# Designing a minibinder against NsrR

The target is NsrR, a helix-turn-helix transcriptional repressor from Planctomycetota, or possibly one domain of it.

Target sequence: MLSQTVEYALRAVVYLAQHAPEPQKTSEIAAVTKVPPAYLSKVLQGLRTEDIVHLQRGVGGGVSLAKLPAELTILDVVNAVDPIQRITTCPLDLAAHGVRLCALHRRMDDAIKEMENAFRSTTLAELLQDPNPSVPLCGAED

The site is mostly helical and mixes nonpolar and charged side chains. A 75-residue minibinder lies across it with two helices.

Starting binder: QKSKKERIKEMKRDLKKAARNLKEVYEEFVEEAIKSGESSEEVKKEIKEMEKYMRKYFKQMRRIFLILLKIFFNN

Predicted complex (target, then binder):
Amino acid sequence: MLSQTVEYALRAVVYLAQHAPEPQKTSEIAAVTKVPPAYLSKVLQGLRTEDIVHLQRGVGGGVSLAKLPAELTILDVVNAVDPIQRITTCPLDLAAHGVRLCALHRRMDDAIKEMENAFRSTTLAELLQDPNPSVPLCGAED
Amino acid sequence: QKSKKERIKEMKRDLKKAARNLKEVYEEFVEEAIKSGESSEEVKKEIKEMEKYMRKYFKQMRRIFLILLKIFFNN
């Protein structure tokens, strides 16, 4: 479930940002964020592949952010676990398709890029600005 | 510096503006595809594929925004 994967990734990254730079054990991340452990493993793999997190082995090891929260955008996280599809080619490569239709494909891809910019322009640090030191992942008063 | 509340409102406005722009471009694409060729099966298939892509894309963007509201503004 793609939207659930993005939610779990954001929960994990917020938790890691609140504890940065200290590595956090995967079991603790799962417990605090309420992300199912098997799902968290998949999420962390996507984040690791995109260099958003480091996995450190051994005593005192765990998972930590590889980027500062001020440098990590919402788009970075989304694209790591559920990439936004782009229009990359004209599906009809024919003269009958015409130069104008190919230009419209280009304009559509540009418009998609503009929507991505809304997520690209927002960093994790900007959304973590809060007088309350805890984010409501796990610290919401329940 | 902007508060997180101001930042999320700005994101919402930017997403709505970009969504309107994308819809307008798509509508122009459909109009031009019909004018230029006409009823070829290739053009009809392309319109249908673009419509599916657009619906999936808008749904994904809305979901991401709602997730952000849930995570950062719940309590």
């Amino acid at each position: 479930m793609l939207s659930q994967t993005v939610e779990y990734a954001l929960r994990a990254v917020v938790y890691l940002a609140q504890h940065a730079p200290e590595p956090q054990k995967t079991s603790e991340i799962a417990a605090v964020t309420k992300v199912p452990p098997a799902y968290l493993s998949k999420v962390l793999q996507g984040l690791r592949t995109e260099d958003i997190v480091h996995l450190q082995r051994g005593v005192g090891g765990g998972v930590s952010l590889a980027k500062l929260p001020a440098e990590l955008t919402i788009l970075d996280v989304v694209n790591a676990v559920d990439p936004i599809q782009r229009i990359t080619t004209c599906p009809l490569d024919l003269a009958a398709h015409g130069v104008r239709l190919c230009a419209l494909h280009r304009r559509m891809d540009d418009a998609i890029k503009e929507m991505e910019n809304a997520f690209r322009s927002t960093t994790l640090a900007e959304l973590l600005q809060d007088p309350n030191p805890s984010v409501p992942l796990c610290g919401a008063e329940d | 510096q902007k508060s997180k509340k101001e930042r999320i409102k700005e994101m919402k406005r930017d997403l709505k503006k970009a969504a309107r722009n994308l819809k307008e471009v798509y509508e122009e694409f459909v109009e031009e595809a019909i004018k230029s060729g006409e009823s070829s099966e290739e053009v009809k298939k392309e319109i249908k594929e673009m419509e599916k892509y657009m619906r999936k894309y808008f749904k994904q963007m809305r979901r991401i925004f709602l997730i952000l509201l849930k995570i950062f503004f719940n309590n």

All structures and binding effects here are computed, not measured. Each mutant alters the binder and is compared with the best design so far.

## The binder's ends and first helix

What do Arg7Met in helix 1 and Phe72His in helix 2 do together?

Prediction: They greatly diminish binding. Arg7 hydrogen-bonds to the backbone of target Ser121 and forms a salt bridge with Glu126; methionine can do neither. Phe72 nestles against target Val14, Leu124, Leu127 and Leu128, whereas the more polar histidine only grazes Leu127. Either loss could be responsible.

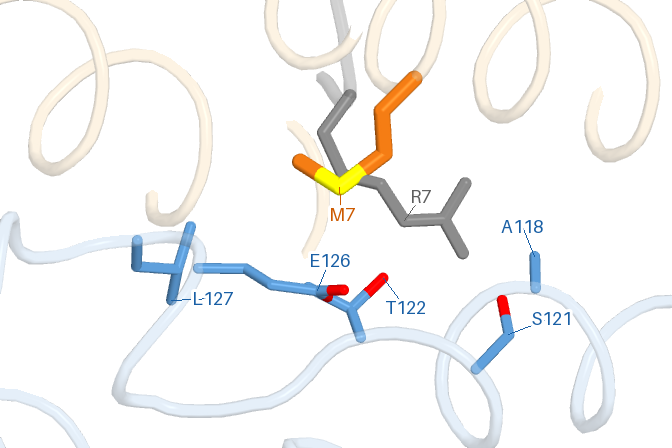
Arg7Met near target Ser121, Thr122 and Glu126, with the old side chain gray, the new one orange and target residues blue. In every panel, a dashed line is a polar contact in that particular model; some don't hold up in repeat predictions, and the text doesn't count them.

What about Arg7Tyr alone?

Prediction: It is tolerated, but is not kept. Tyrosine rests against target Glu126 without arginine's salt bridge or hydrogen bond, so these seem dispensable in the starting design.

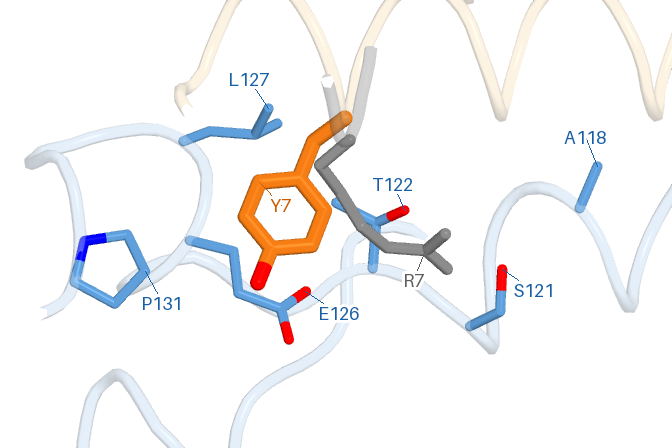
Arg7Tyr near target Ser121, Thr122 and Glu126.

How does Met11Asp in helix 1 fare with Arg63Asn in helix 2?

Prediction: The pair boosts binding and is carried forward. Met11 lies against target Phe119 and Thr122; Asp11 touches Ala118 and hydrogen-bonds to Thr122. Residue 63 meets target Ser3 either way. The new hydrogen bond may help, but neither substitution is tested alone.

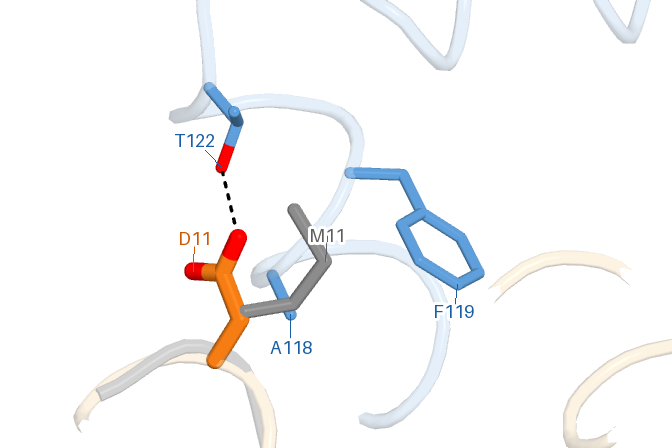
Met11Asp near target Ala118, Phe119 and Thr122.

## The connecting loop and helix faces

What follows from Gly37Lys, in the loop between the helices?

Prediction: It is severely damaging. Neither residue has a steady target contact, so the cause is unclear, though binder Phe72 loses target Leu124. Glycine may allow a turn that lysine strains.

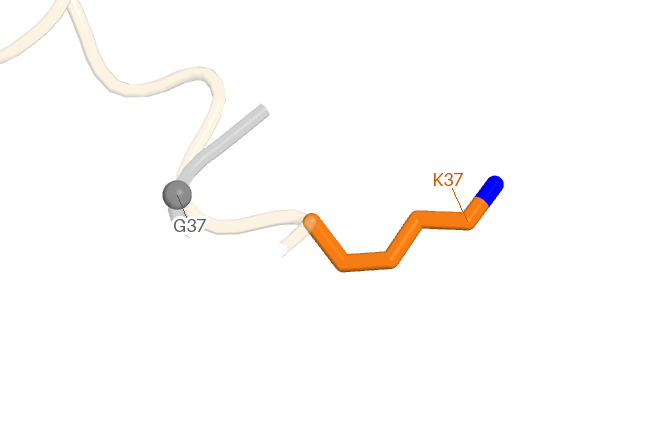
Gly37Lys, with the old binder laid onto the new pose and no target residue close enough to draw.

What is the effect of Ala18Val, midway along helix 1?

Prediction: It is advantageous, and this mutant becomes the best design so far. Both residues touch target Glu114 and Met115, but the larger valine probably fills the space better. Elsewhere, binder Tyr57 gains a hydrogen bond to the backbone of target Gln85.

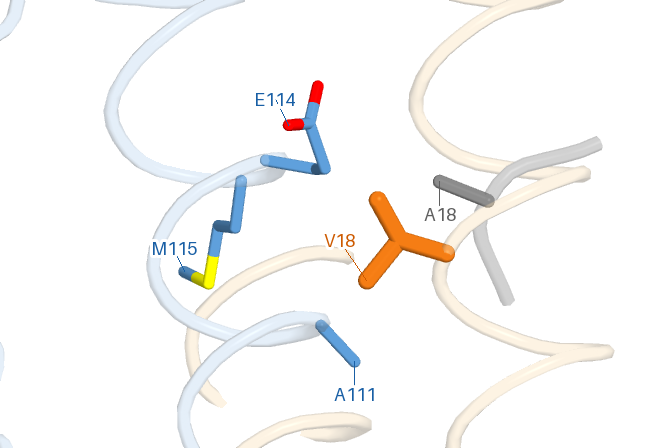
Ala18Val near target Ala111, Glu114 and Met115.

What happens when Arg7Tyr accompanies Leu22Met in helix 1?

Prediction: Binding falls sharply. Arg7 now bonds to both the side chain and backbone of target Ser121, while Leu22 sits against target Met108 and Ala111. The mutant has no reliable placement, so its contacts cannot be read.

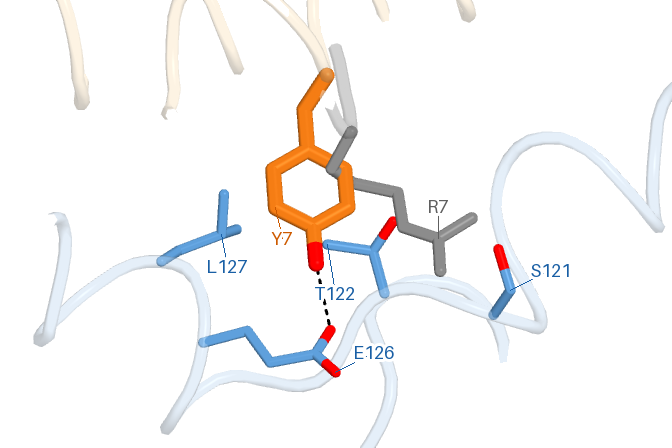
Arg7Tyr near target Ser121, Thr122 and Glu126.

And when Arg7Tyr accompanies Val25Ile, also in helix 1?

Prediction: This is highly damaging. Tyr7 retains only a nonbonded contact with target Glu126. Ile25 keeps valine's contacts with target Arg107 and Met108 but loses Leu104. Their separate effects are unresolved.

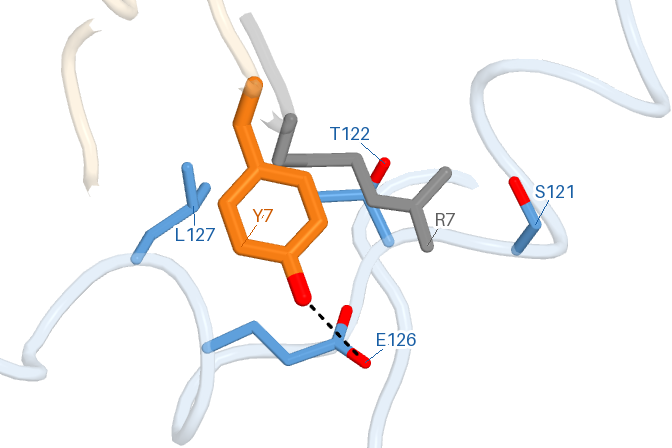
Arg7Tyr beside target Glu126 and Leu127.

Does pairing Glu24Asp in helix 1 with Lys45Arg in helix 2 matter?

Prediction: The pair is neutral and is not kept. Both substitutions preserve charge, and neither position steadily touches the target, which probably explains the tolerance.

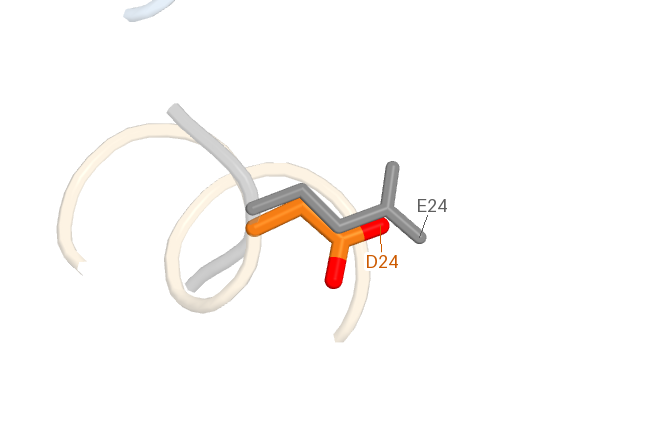
Glu24Asp, with no target residue close enough to draw.

How does Leu15Phe in helix 1 combine with Ile71Leu in helix 2?

Prediction: Together they strongly diminish binding. Leu15 normally meets target Met115 and Phe119, and Ile71 meets target Glu7 and Leu10. No dependable complex emerges. Both replacements are nonpolar, suggesting that shape matters at one or both positions.

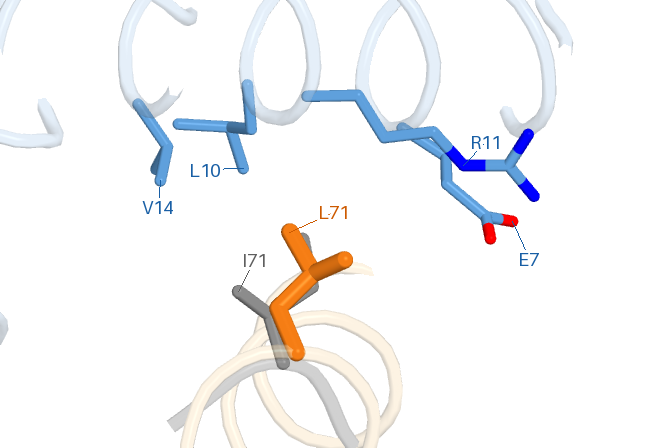
Ile71Leu near target Glu7, Leu10 and Val14.

## The N-terminal edge

What does Ser3Thr do in the binder's opening loop?

Prediction: Binding is essentially unchanged, and serine stays. Either side chain just brushes target Gln129, so an added methyl group probably has little to affect.

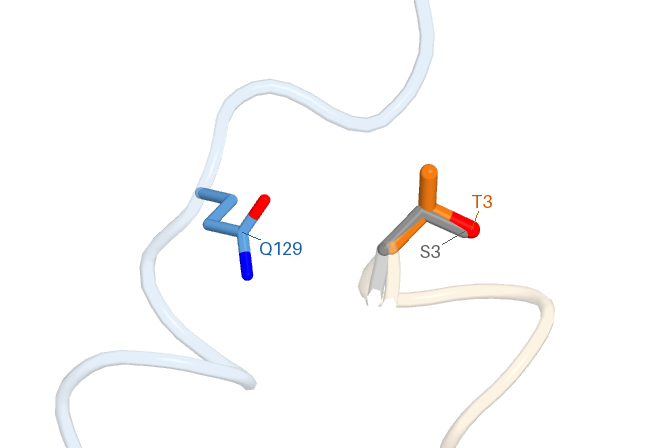
Ser3Thr near target Gln129.

What does Arg7Tyr do alone in the best design so far?

Prediction: It is now severely damaging, leaving no trustworthy pose. The substitution is tolerated in the starting design, so its effect depends on background. Arginine's bonds to target Ser121 and Glu126 may matter more now, and Arg7Tyr could by itself account for both double mutants containing it.

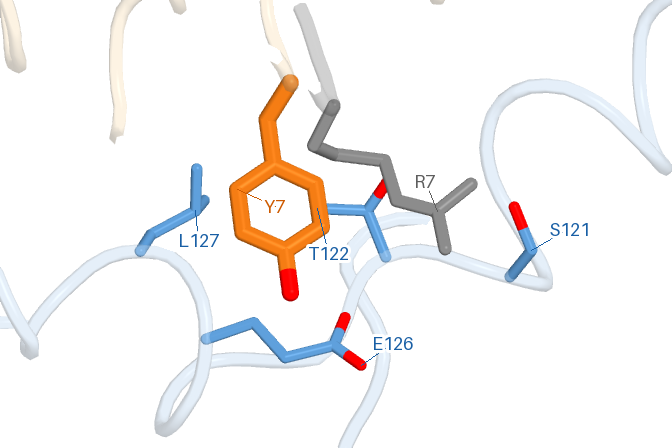
Arg7Tyr near target Ser121, Glu126 and Leu127.

## The middle of the site and its charged rim

What comes of Tyr26Phe in helix 1 with Glu46Lys in helix 2?

Prediction: Binding is greatly diminished. Residue 26 loses a faint contact with target Met108. Residue 46 leaves target Leu92 to touch Leu94 and hydrogen-bond to the Asp93 backbone, while binder Phe29 and Met50 lose target His105. The charge reversal may unsettle this region, although it is not isolated.

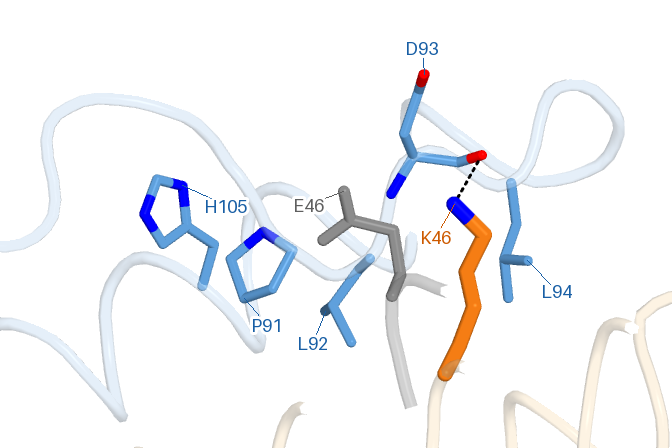
Glu46Lys near target Leu92, Asp93, Leu94 and His105.

How does helix 1 respond to Arg7Gly with Glu28Ala?

Prediction: The pair is very damaging, and no convincing pose results. It removes the side chains that form salt bridges with target Glu126 and Arg107, respectively. Glycine may also weaken the helix.

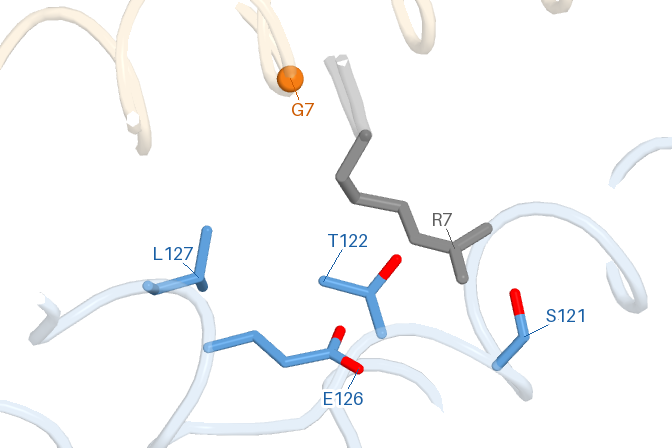
Arg7Gly near target Ser121, Thr122 and Glu126.

What about Leu22Ser in helix 1 with Glu42Lys in helix 2?

Prediction: Binding drops steeply. Leu22 covers target Met108 and Ala111, while the small, polar serine hardly reaches Ala111. Glu42 has no steady partner, and lysine only skims target Ala95. Lost nonpolar packing is the likelier cause, though unproven.

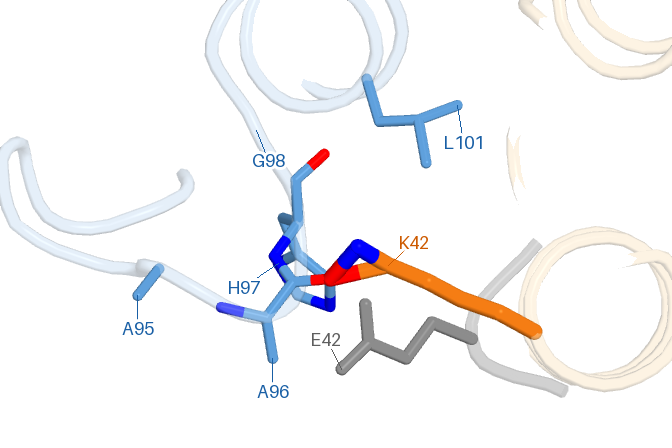
Glu42Lys near target Ala95 and His97, with the old binder laid onto the new pose.

## Along the second helix

What results from Ser3Asn in the opening loop plus Phe72Glu in helix 2?

Prediction: They sharply diminish binding, and the binder cannot be placed with confidence. Binder Ser3 is peripheral, near target Gln129. Phe72Glu is the stronger suspect, since a charge would suit the patch of target Val14, Leu124, Leu127 and Leu128 poorly.

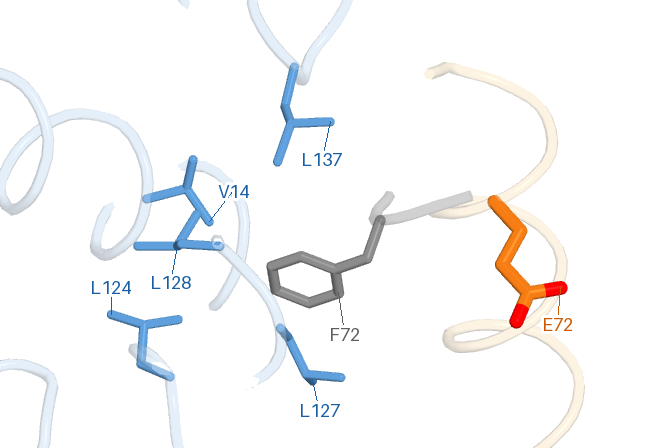
Phe72Glu near target Val14, Leu124, Leu127 and Leu128, with the mutant laid onto the earlier design's pose.

How does Asp11Phe in helix 1 fare with Ile64Thr in helix 2?

Prediction: The pair is tolerated but not kept. Phe11 trades the hydrogen bond to target Thr122 for packing against Ala118 and Phe119. Thr64 keeps target Phe119 but loses Val78. A gain may offset a loss, or both positions may be permissive.

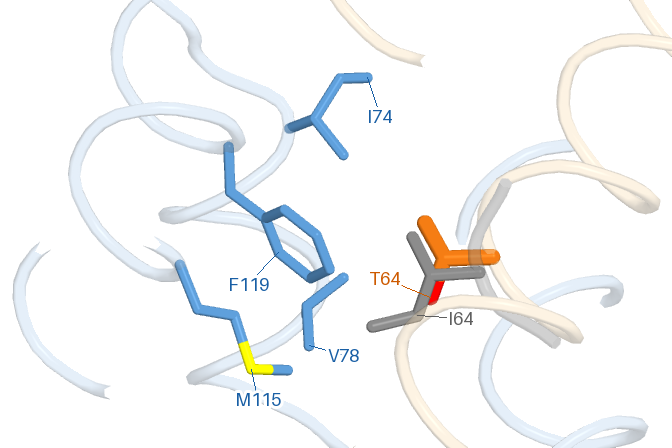
Ile64Thr near target Val78 and Phe119.

Does Glu49Gln in helix 2 make a difference?

Prediction: It is neutral, and glutamate stays. Neither side chain steadily contacts the target, so this charge appears unimportant.

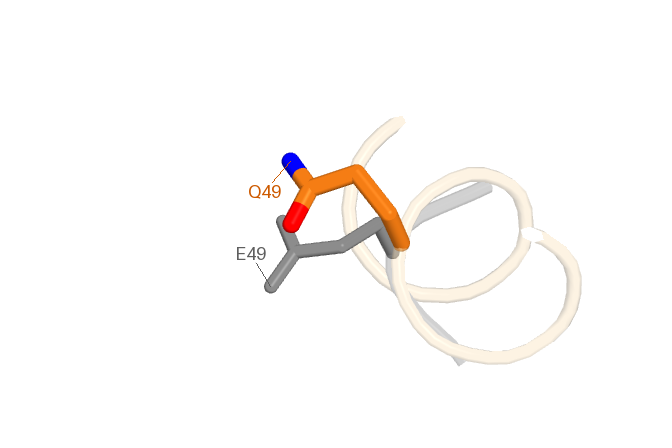
Glu49Gln, with no target residue close enough to draw.

What is the effect of Gln60Phe in helix 2?

Prediction: It diminishes binding. Phenylalanine keeps glutamine's contacts with target Ile84 and Met115 and adds Val78, but cannot hydrogen-bond to the Asp82 backbone. Binder Ile64 also loses target Val78. The added bulk apparently fails to repay these losses.

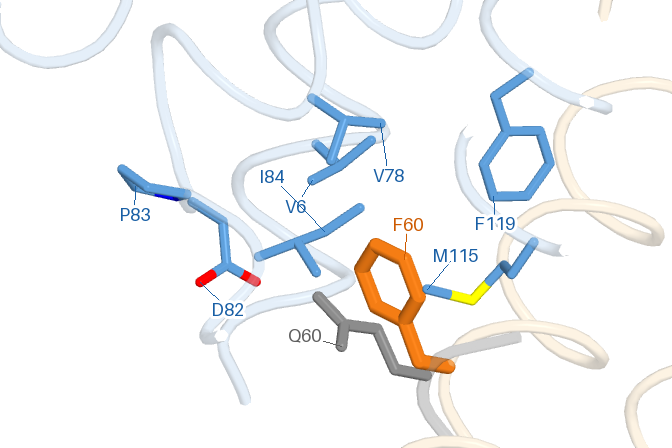
Gln60Phe near target Val78, Asp82, Ile84 and Met115.

## The whole interface

The best design overall carries Met11Asp, Ala18Val and Arg63Asn. It is predicted to bind far better than the start, with a confidently modelled interface.

Final binder: QKSKKERIKEDKRDLKKVARNLKEVYEEFVEEAIKSGESSEEVKKEIKEMEKYMRKYFKQMRNIFLILLKIFFNN

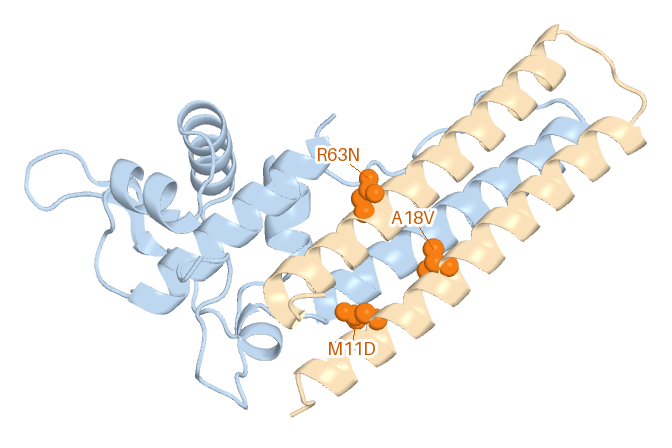
The final complex, with the target pale blue, the binder pale orange and side chains that differ from the start as orange spheres.

The predictions favor a nonpolar binder face with well-placed polar partners around it. Valine is preferred over alanine at binder position 18, against target Glu114 and Met115. Paired substitutions suggest, less directly, keeping Leu22 against target Met108, Leu15 against target Phe119, Ile71 against target Leu10, and an aromatic, nonpolar Phe72 on the patch around target Leu124.

Among polar residues, the predictions favor Arg7 for target Ser121 and Glu126, and Gln60 for the backbone of target Asp82. Binder Glu28 and Glu32 complement target Arg107 and Arg100, though neither is tested alone. Asp11 and Asn63 are favored as a pair, but position 11 also accepts phenylalanine alongside Thr64. Binder positions 3, 24, 45 and 49 tolerate conservative changes.

The changes to avoid are replacing Arg7 in the improved design, phenylalanine at 60, lysine in place of loop Gly37 and, probably, polar side chains at 22 or 72 and lysine at 46.